Target, a tail assembly chaperone from an unclassified member of Caudoviricetes (possibly one domain of it): MAFNVINMKHREAPDVWLHIKDENNEPMYADDKKKKPVRIKFKSIHGDVFRKAFLKMQVRLSRLKEGKQKEYEELAKEESELDFEKVEQDIMNVFMQSEDLAIDFITEMAIDWEGFFDENGKPLEFEPDILHYAVSQIENYHLKNQIREAFKDAEAFTIA
Starting binder, a 63-residue minibinder: MEEKDFDYLTLEDLEELLEELKELYDKGKDKEAKKFAKYIQQAIVNSGAISFMSEEMKELFKN

Co-folded model of the target and the binder:
């Protein structure tokens, strides 16, 4: 489409570093002199990789929604008593699946990091699966939320 | 149940919604509980995409 071609040619979409913040929302550094930021590199939200990954996530969420709609239509037609434990479990499963799709999307966009260390204090080599595990842990909610908010901030991805 | 849009549905939000669902169940309001369960699951799925959208993106994906 002409509009898509114009966007691709007119808007360069460099990869972008997200500077990770601590619990006090202060930028984190690996050193006392603040020369080594703790940061994750993502594909730009203005690029084709992001757009395609986001649409893929939307399709997967749409398929999840469609499957559950059919189940609800059958559930609504039944005259039997509501099985709360089964309904609660189904809702938790939908939540977990939706979270997994979001985490898949985040880690698909990540391409590098700096300032992360293993249990022995050695620099941790970037691995998408390690990021996936890290953002999936409840204790790392702050990390996941920062990434989610950054993906909504077009200014952060247009300012070097 | 009141329809509410979540830009980002957290686990804490979900726990509150499940408590409301439990109340409907405990009162024997099965039809309302089934409708509310459908709403909760739709809110989860809708939030999954919306939570990554800037305001500009929301306008582009609006139908």
């Amino acid at each position: 489409m002409a509009f898509n071609v114009i966007n691709m040619k007119h808007r360069e979409a460099p990869d972008v570093w997200l500077h990770i913040k601590d619990e006090n929302n202060e930028p984190m550094y690996a050193d006392d002199k603040k020369k080594k930021p703790v940061r994750i590199k993502f594909k730009s939200i203005h690029g084709d990789v992001f757009r395609k990954a986001f649409l893929k996530m939307q399709v997967r969420l749409s398929r999840l929604k469609e499957g559950k709609q059919k189940e609800y239509e059958e559930l609504a037609k039944e005259e039997s008593e509501l099985d709360f434990e089964k309904v609660e479990q189904d809702i938790m499963n939908v939540f977990m699946q939706s979270e997994d799709l979001a985490i898949d999307f985040i880690t698909e966009m990540a391409i590098d990091w700096e300032g992360f260390f293993d249990e022995n204090g050695k620099p941790l080599e970037f691995e998408p699966d390690i990021l996936h595990y890290a953002v999936s842990q409840i204790e790392n909610y702050h990390l996941k939320n920062q990434i989610r908010e950054a993906f909504k901030d077009a200014e952060a991805f247009t300012i070097a | 149940m009141e329809e509410k849009d979540f830009d980002y549905l957290t686990l804490e939000d979900l726990e509150e919604l499940l408590e409301e669902l439990k109340e409907l169940y405990d009162k024997g309001k099965d039809k309302e509980a089934k409708k509310f369960a459908k709403y909760i699951q739709q809110a989860i799925v809708n939030s999954g995409a919306i939570s990554f959208m800037s305001e500009e993106m929301k306008e582009l994906f609006k139908n």

Tail assembly chaperones help tailed phages build their tails. Nobody has made or tested any binder described here; the structures and the binding outcomes are all computed.

The target site is mostly helical. Its nonpolar residues include F54, M57, L61, F84, I91, M92, V94, F95, F105 and F151. Around them sit polar and charged residues: K65, K68, Q69, Y72, E88, D90, R148 and K152. A short loop adds E78, S80, E81 and L82. The starting binder meets this surface with three helices and the loops beside them. Each design below is compared with the current lead, the best design so far.

Q: Is it true, as my colleague thinks, that the M53N variant of the starting binder is predicted to bind the target more poorly?

A: Yes, your colleague is right, and the predicted drop is large. M53 sits in the loop after helix 2 and packs against the target's F54. N53 has no steady target contact, probably because a short polar side chain is a poor partner for a phenylalanine ring. Nearby, Y8 loses Y141 and S51 loses R148, while I50 gains M57 and F105. The starting binder remains the lead.

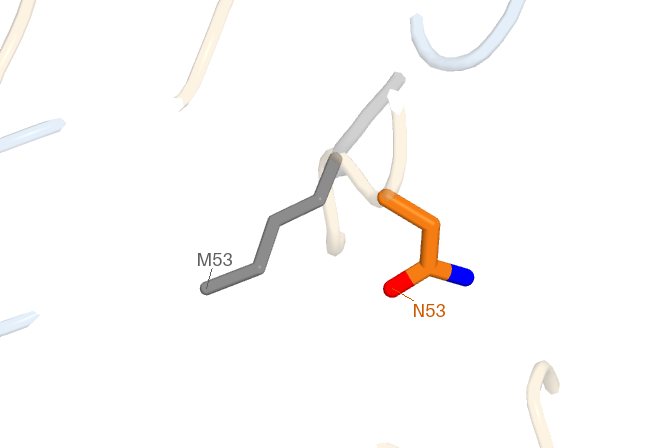
M53N, with the old side chain in gray and the new one in orange; the old binder is laid onto the new pose, and no target residue is close enough to be drawn in blue. Here and below, any dashes link polar atoms that lie close in one sampled model; the discussion ignores those that don't recur across predictions.

Q: Could you be kind and say whether, after V45A, the binder is expected to attach to the target better than before?

A: No, it is expected to attach less well. V45, on helix 2, packs on the target's L61 and K65. A45 keeps K65 but loses L61, likely because alanine is too small to cover both. A new contact between the binder's A37 and Y72 doesn't make up for it in the prediction. The lead is unchanged.

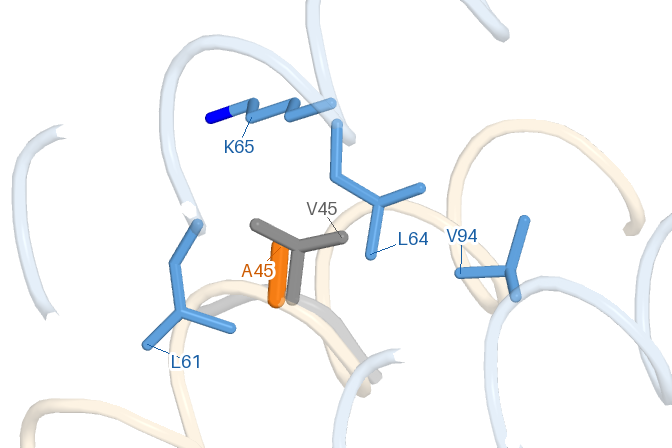
V45A, with L61, L64, K65 and V94 of the target.

Q: Would ordering K38F give me a better binder than I have now, going by the model?

A: Yes, a better binder is predicted, and K38F is carried forward. On helix 2, K38 packs on the target's Y72; F38 packs on both Y72 and Q69. A plausible reason is that the nonpolar ring suits Y72 better than a charged chain does. Elsewhere, Y8 gains a hydrogen bond to K144 and N46 gains one to K65, while S51 loses its bond to R148.

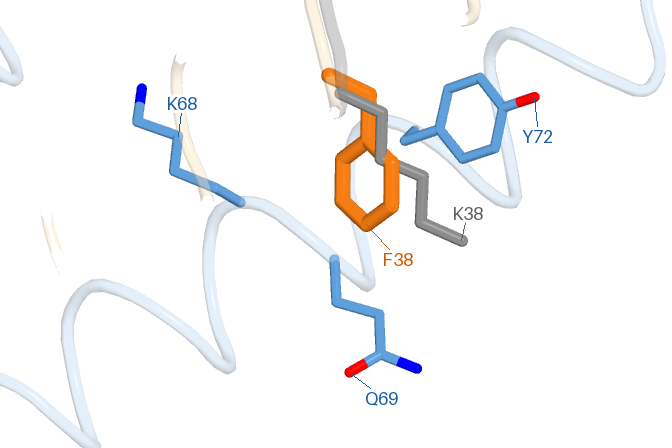
K38F, with K68, Q69 and Y72 of the target.

Q: Does the four-part swap L14Q, A33S, I44A and F52I weaken predicted binding?

A: Yes, it does, by a large margin, and the model finds no placement it can trust. In the lead, L14 packs on the target's M92 and F95, I44 on V94 and F95, and loop residue F52 on a broad patch from F54 to F151. A33 only brushes L82. The set trims or polarizes several nonpolar contacts at once, which may be the trouble, but no single swap can be blamed. The lead stays.

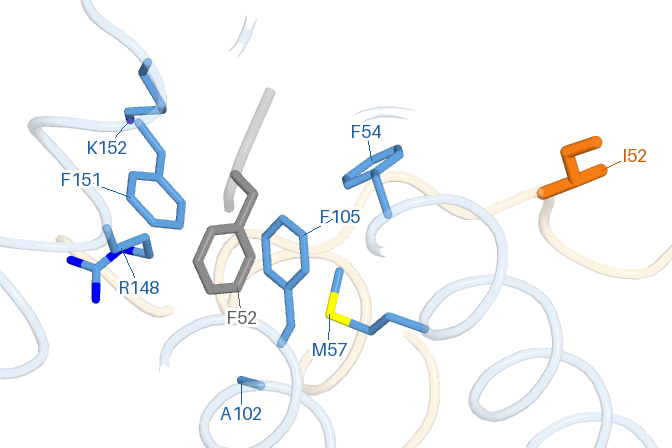
F52I, laid onto the earlier design's pose, with F54, M57, A102, F105, R148, F151 and K152 of the target.

Q: My colleague thinks that Y8W, L14K, L21I and K35E together make the binder bind more poorly than the current lead. Does the prediction agree?

A: Yes, your colleague is right: it is far worse, again without a reliable pose. In the lead, Y8 packs on the target's R148 and hydrogen-bonds to K144, L14 packs on M92 and F95, L21 packs on F84, and K35 lies loosely near Y72. L14K would set a charge against nonpolar M92 and F95, a likely problem, though the four swaps aren't separated. The lead stays.

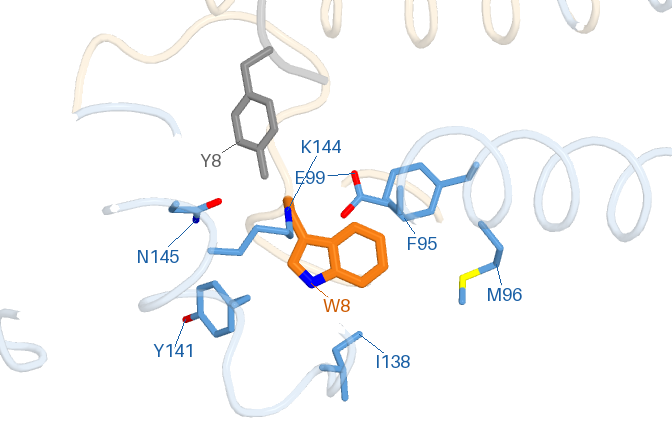
Y8W, laid onto the earlier design's pose, with F95, M96, E99, I138, Y141, K144 and N145 of the target.

Q: Could you say whether, after I44W, F52Y, M53R and F61L, the binder is predicted to attach better than before?

A: No, it is predicted to attach much less well, and no dependable pose emerges. These positions all face nonpolar parts of the target in the lead: I44 meets V94 and F95, F52 its broad patch, and both M53 and F61 meet F54. M53R brings charge to F54, which may hurt, but the contributions can't be split. The lead stays.

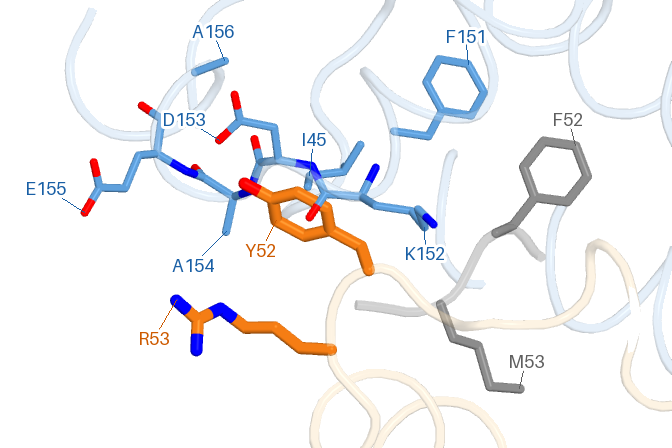
F52Y and M53R, laid onto the earlier design's pose, with I45, F151, K152, D153, A154, E155 and A156 of the target.

Q: Would ordering Y8N, F38K, Q41N and N46D give me a better binder than the lead, as modelled?

A: No, an equivalent one is predicted. N8 keeps R148 but loses the bond to K144. K38 still packs on Q69 and Y72 and adds a salt bridge with E73. N41 touches its neighbors only lightly, where Q41 packs on K68, I91 and V94. D46 trades a hydrogen bond to K65 for a salt bridge. The new charge pairs may offset the losses. The lead stays.

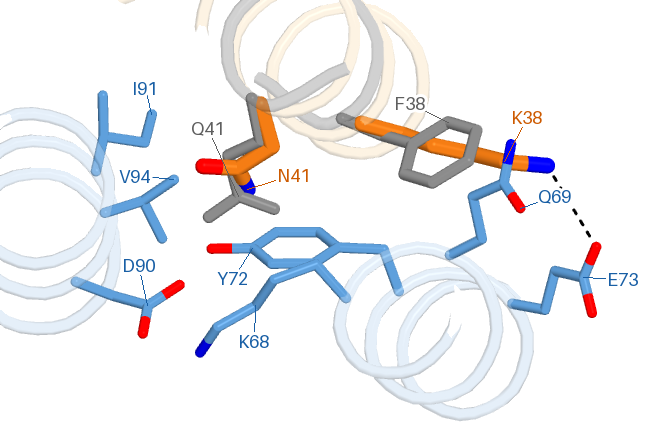
Q41N and F38K, with K68, Q69, Y72, E73, D90, I91 and V94 of the target.

Q: Does the combination K22E, D30T, S51A and F61T weaken predicted binding?

A: No, binding looks about unaffected. E22 still packs on the target's F84, and A51 on R148. T30 only grazes S80 and L82, losing D30's hydrogen bond to the L82 backbone. T61 has no steady contact, and F52 also lets go of F54. K34 gains a hydrogen bond to the L75 backbone, which may compensate in part. The lead stays.

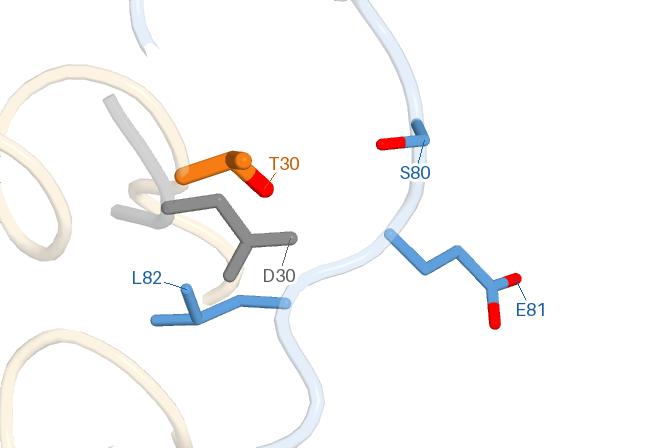
D30T, with S80, E81 and L82 of the target.

Q: Is my colleague right that Y8N, F38L, Q41H and G48T together make the binder bind more poorly than the lead?

A: No, it is predicted to bind more strongly, and all four swaps are carried forward, with L38 replacing F38. L38 keeps Q69 and Y72. H41 holds K68, I91 and V94 and adds packing and hydrogen bonds to Y72 and D90. T48 packs on L61 and S98 and hydrogen-bonds to S98, where G48 has only slight contact. N8 loses K144 but keeps R148. The added polar contacts plausibly help, though the set doesn't show which swap matters most.

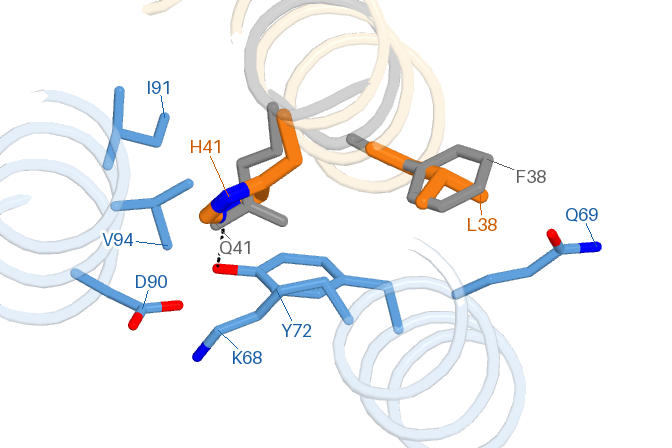
Q41H and F38L, with K68, Q69, Y72, D90, I91 and V94 of the target.

Q: Could you say whether K34Q, L38R, I40A and N46Q are predicted to help the binder attach better than before?

A: No, it is predicted to attach less well. K34 packs on L75 and L82 and hydrogen-bonds to the backbone of L75, E78 and S80; Q34 makes only light contact. R38 keeps Y72 but drops Q69, A40 barely reaches I91, and Q46 loses K65. H41 also loses its bond to D90, and T48 its bond to S98. Shorter side chains at 34 and 40 may contribute, but the swaps came together. The lead stays.

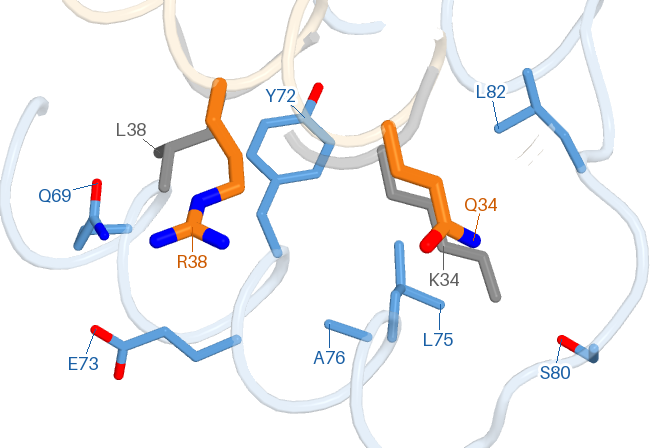
K34Q and L38R, with Q69, Y72, E73, L75, A76, S80 and L82 of the target.

Q: Would ordering Q42V give me a better binder than I have now, by the model's estimate?

A: No, an equivalent binder is predicted. On helix 2, Q42 packs on the target's K65, and so does V42. The unchanged contact fits the unchanged outcome. The lead stays.

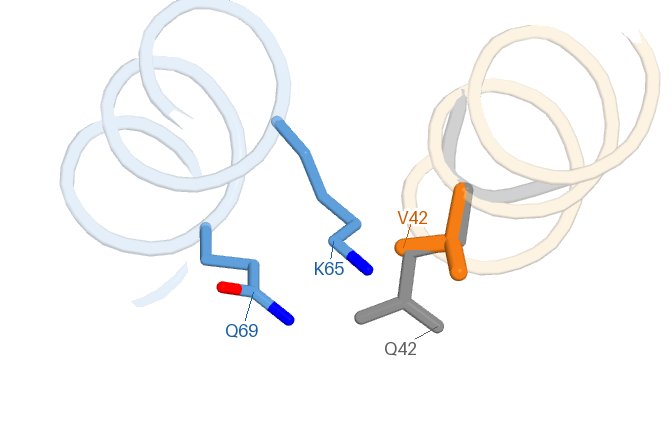
Q42V, with K65 and Q69 of the target.

Q: Does swapping in K34Y, N46R, F52M and M53V weaken predicted binding?

A: No, binding looks about unaffected. Y34 packs on Y72, L75, A76 and L82 and hydrogen-bonds to the E81 backbone. M52 keeps most of F52's patch, losing A102, and V53 packs on F50 and F54. R46 loses K65, perhaps because like charges repel, and H41 loses its bonds to Y72 and D90. Nonpolar replacements at 52 and 53 may explain why the loop still holds. The lead stays.

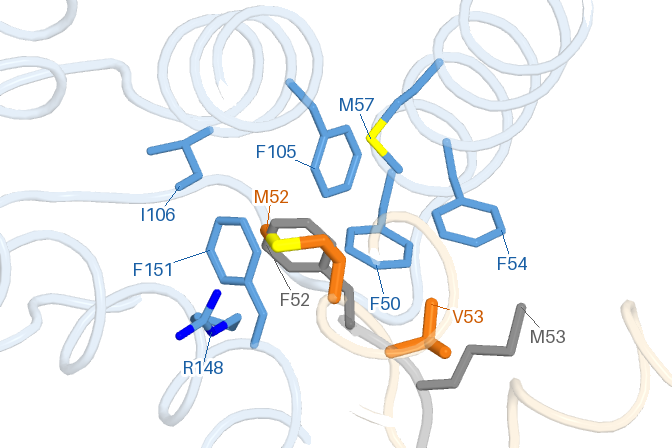
F52M and M53V, with F50, F54, M57, F105, I106, R148 and F151 of the target.

Q: Is it true, as my colleague thinks, that K22V, D30I, Q42E and F52L make the binder bind more poorly than the lead?

A: No, predicted binding is comparable. V22 still packs on F84. E42 keeps K65 and adds a hydrogen bond to Q69. L52 loses F151 but keeps M57, A102, F105, I106 and R148, as a nonpolar side chain plausibly can. I30 only skims the S80 to L82 loop, and the hydrogen bonds from H41 and T48 disappear. The lead stays.

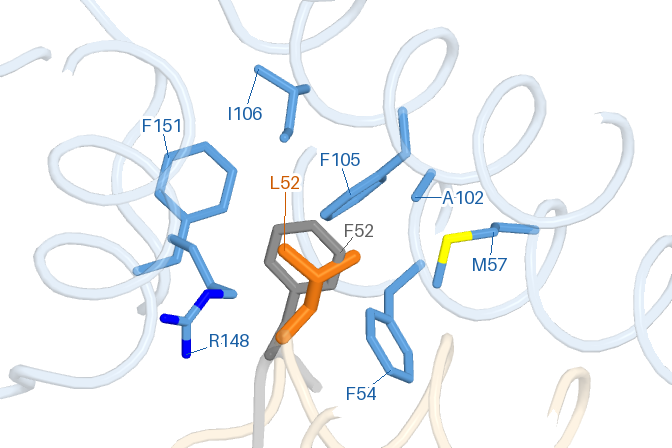
F52L, with F54, M57, A102, F105, I106, R148 and F151 of the target.

Q: Could you say whether, after N46D, the binder is predicted to attach better than before?

A: No, about as before. N46 hydrogen-bonds to the target's K65; D46 forms a salt bridge with it. Opposite charges suit each other, yet the prediction shows no clear gain, and the contacts don't say why. The lead stays.

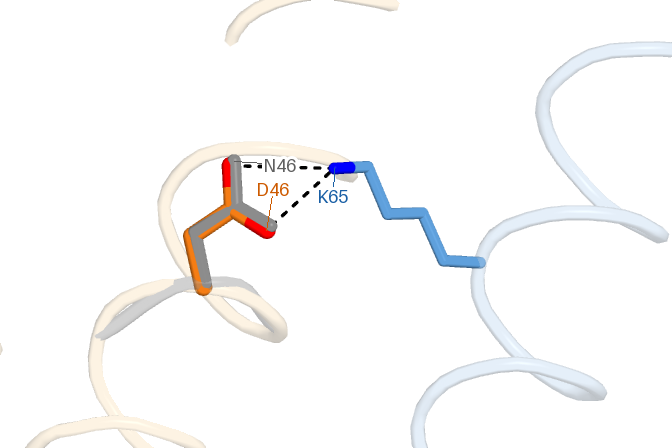
N46D, with K65 of the target.

Q: Would ordering L21M give me a better binder, according to the prediction?

A: No, an equivalent one. On helix 1, L21 packs on F84; M21 packs on F84, V87 and I91. Both side chains are nonpolar, which suits this patch. Q42 loses K65, which may offset the extra reach. The lead stays.

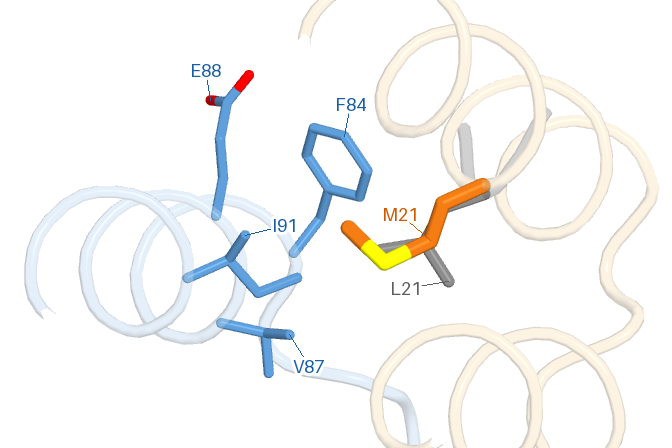
L21M, with F84, V87, E88 and I91 of the target.

Q: Does the set L11E, K22Y, D30N and S54N weaken predicted binding?

A: No, binding looks about unaffected. E11 still packs on F95, and Y22 on F84. N30 keeps E81 and adds hydrogen bonds to the backbone of S80 and L82, while N54 gains one to the K152 backbone. These extra bonds bring no visible gain, and the contacts don't explain why. The lead stays.

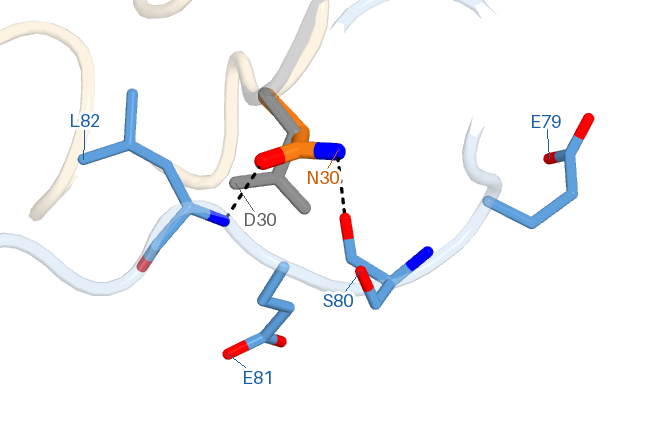
D30N, with E79, S80, E81 and L82 of the target.

Q: Is my colleague right that L21E, A37K, A49D and F52L together make the binder bind more poorly than the lead?

A: Yes, far more poorly in the prediction, with no pose to rely on. In the lead, L21 packs on F84, A37 on Y72, and F52 on its broad patch, while A49's backbone hydrogen-bonds to Q58. Three swaps introduce charge, a likely burden at L21's nonpolar contact. F52L also appears in a set that held level, so it is a less obvious suspect. The lead stays.

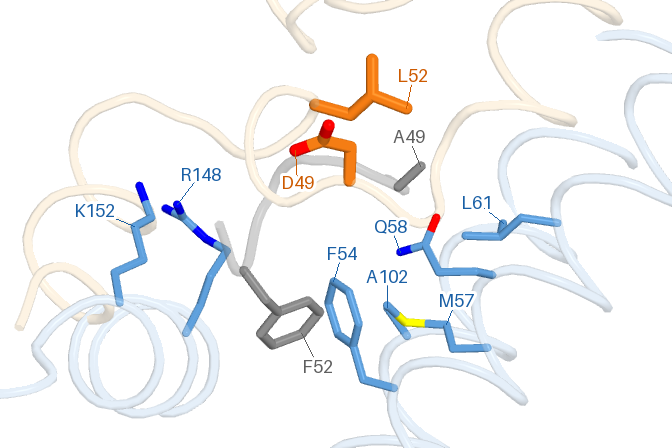
F52L and A49D, laid onto the earlier design's pose, with F54, M57, Q58, L61, A102, R148 and K152 of the target.

Q: Which design leads at the end, and how does it differ from the start?

A: It is the one carrying Y8N, K38L, Q41H and G48T, predicted to bind better than the starting binder.
Final binder: MEEKDFDNLTLEDLEELLEELKELYDKGKDKEAKKFALYIHQAIVNSTAISFMSEEMKELFKN

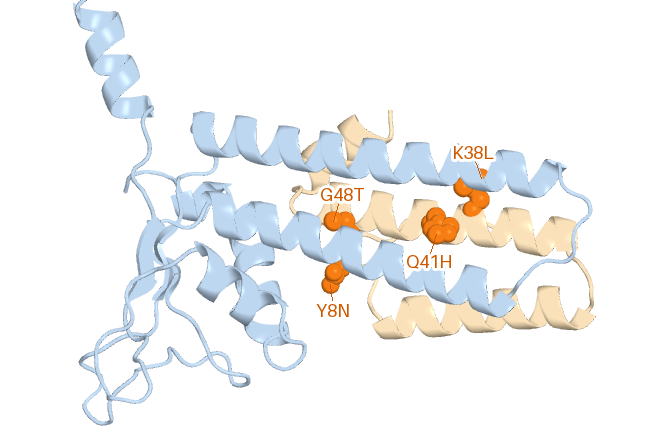
The whole final complex, with the target in pale blue, the binder in pale orange, and the side chains that differ from the start as orange spheres.

Q: What does this target want from a binder?

A: The predictions favor a nonpolar core. On helix 1, L14, L18 and L21 cover F84, I91, M92 and F95; methionine also serves at 21, while polar or charged swaps at 14 and 21 appear only in sets that fail. On helix 2, I44 meets V94 and F95, and V45 needs more bulk than alanine to hold L61.

In the loop, position 53 wants a nonpolar side chain against F54: asparagine alone is costly, while valine is tolerated within a set. F52 spans the widest patch, and leucine or methionine can stand in for it in some sets.

Around that core, position 38 favors leucine or phenylalanine beside Q69 and Y72, though lysine holds level in one set. Histidine at 41 and threonine at 48 add hydrogen bonds in the best design, but their separate worth is untested. A long side chain at 34 suits the L75 to L82 stretch, where lysine and tyrosine both reach. Asparagine or aspartate at 46 can pair with K65. Positions 22, 30 and 42 tolerate varied chemistry. Above all, avoid polar swaps at 53 and lost bulk at 45, the two losses seen in isolation.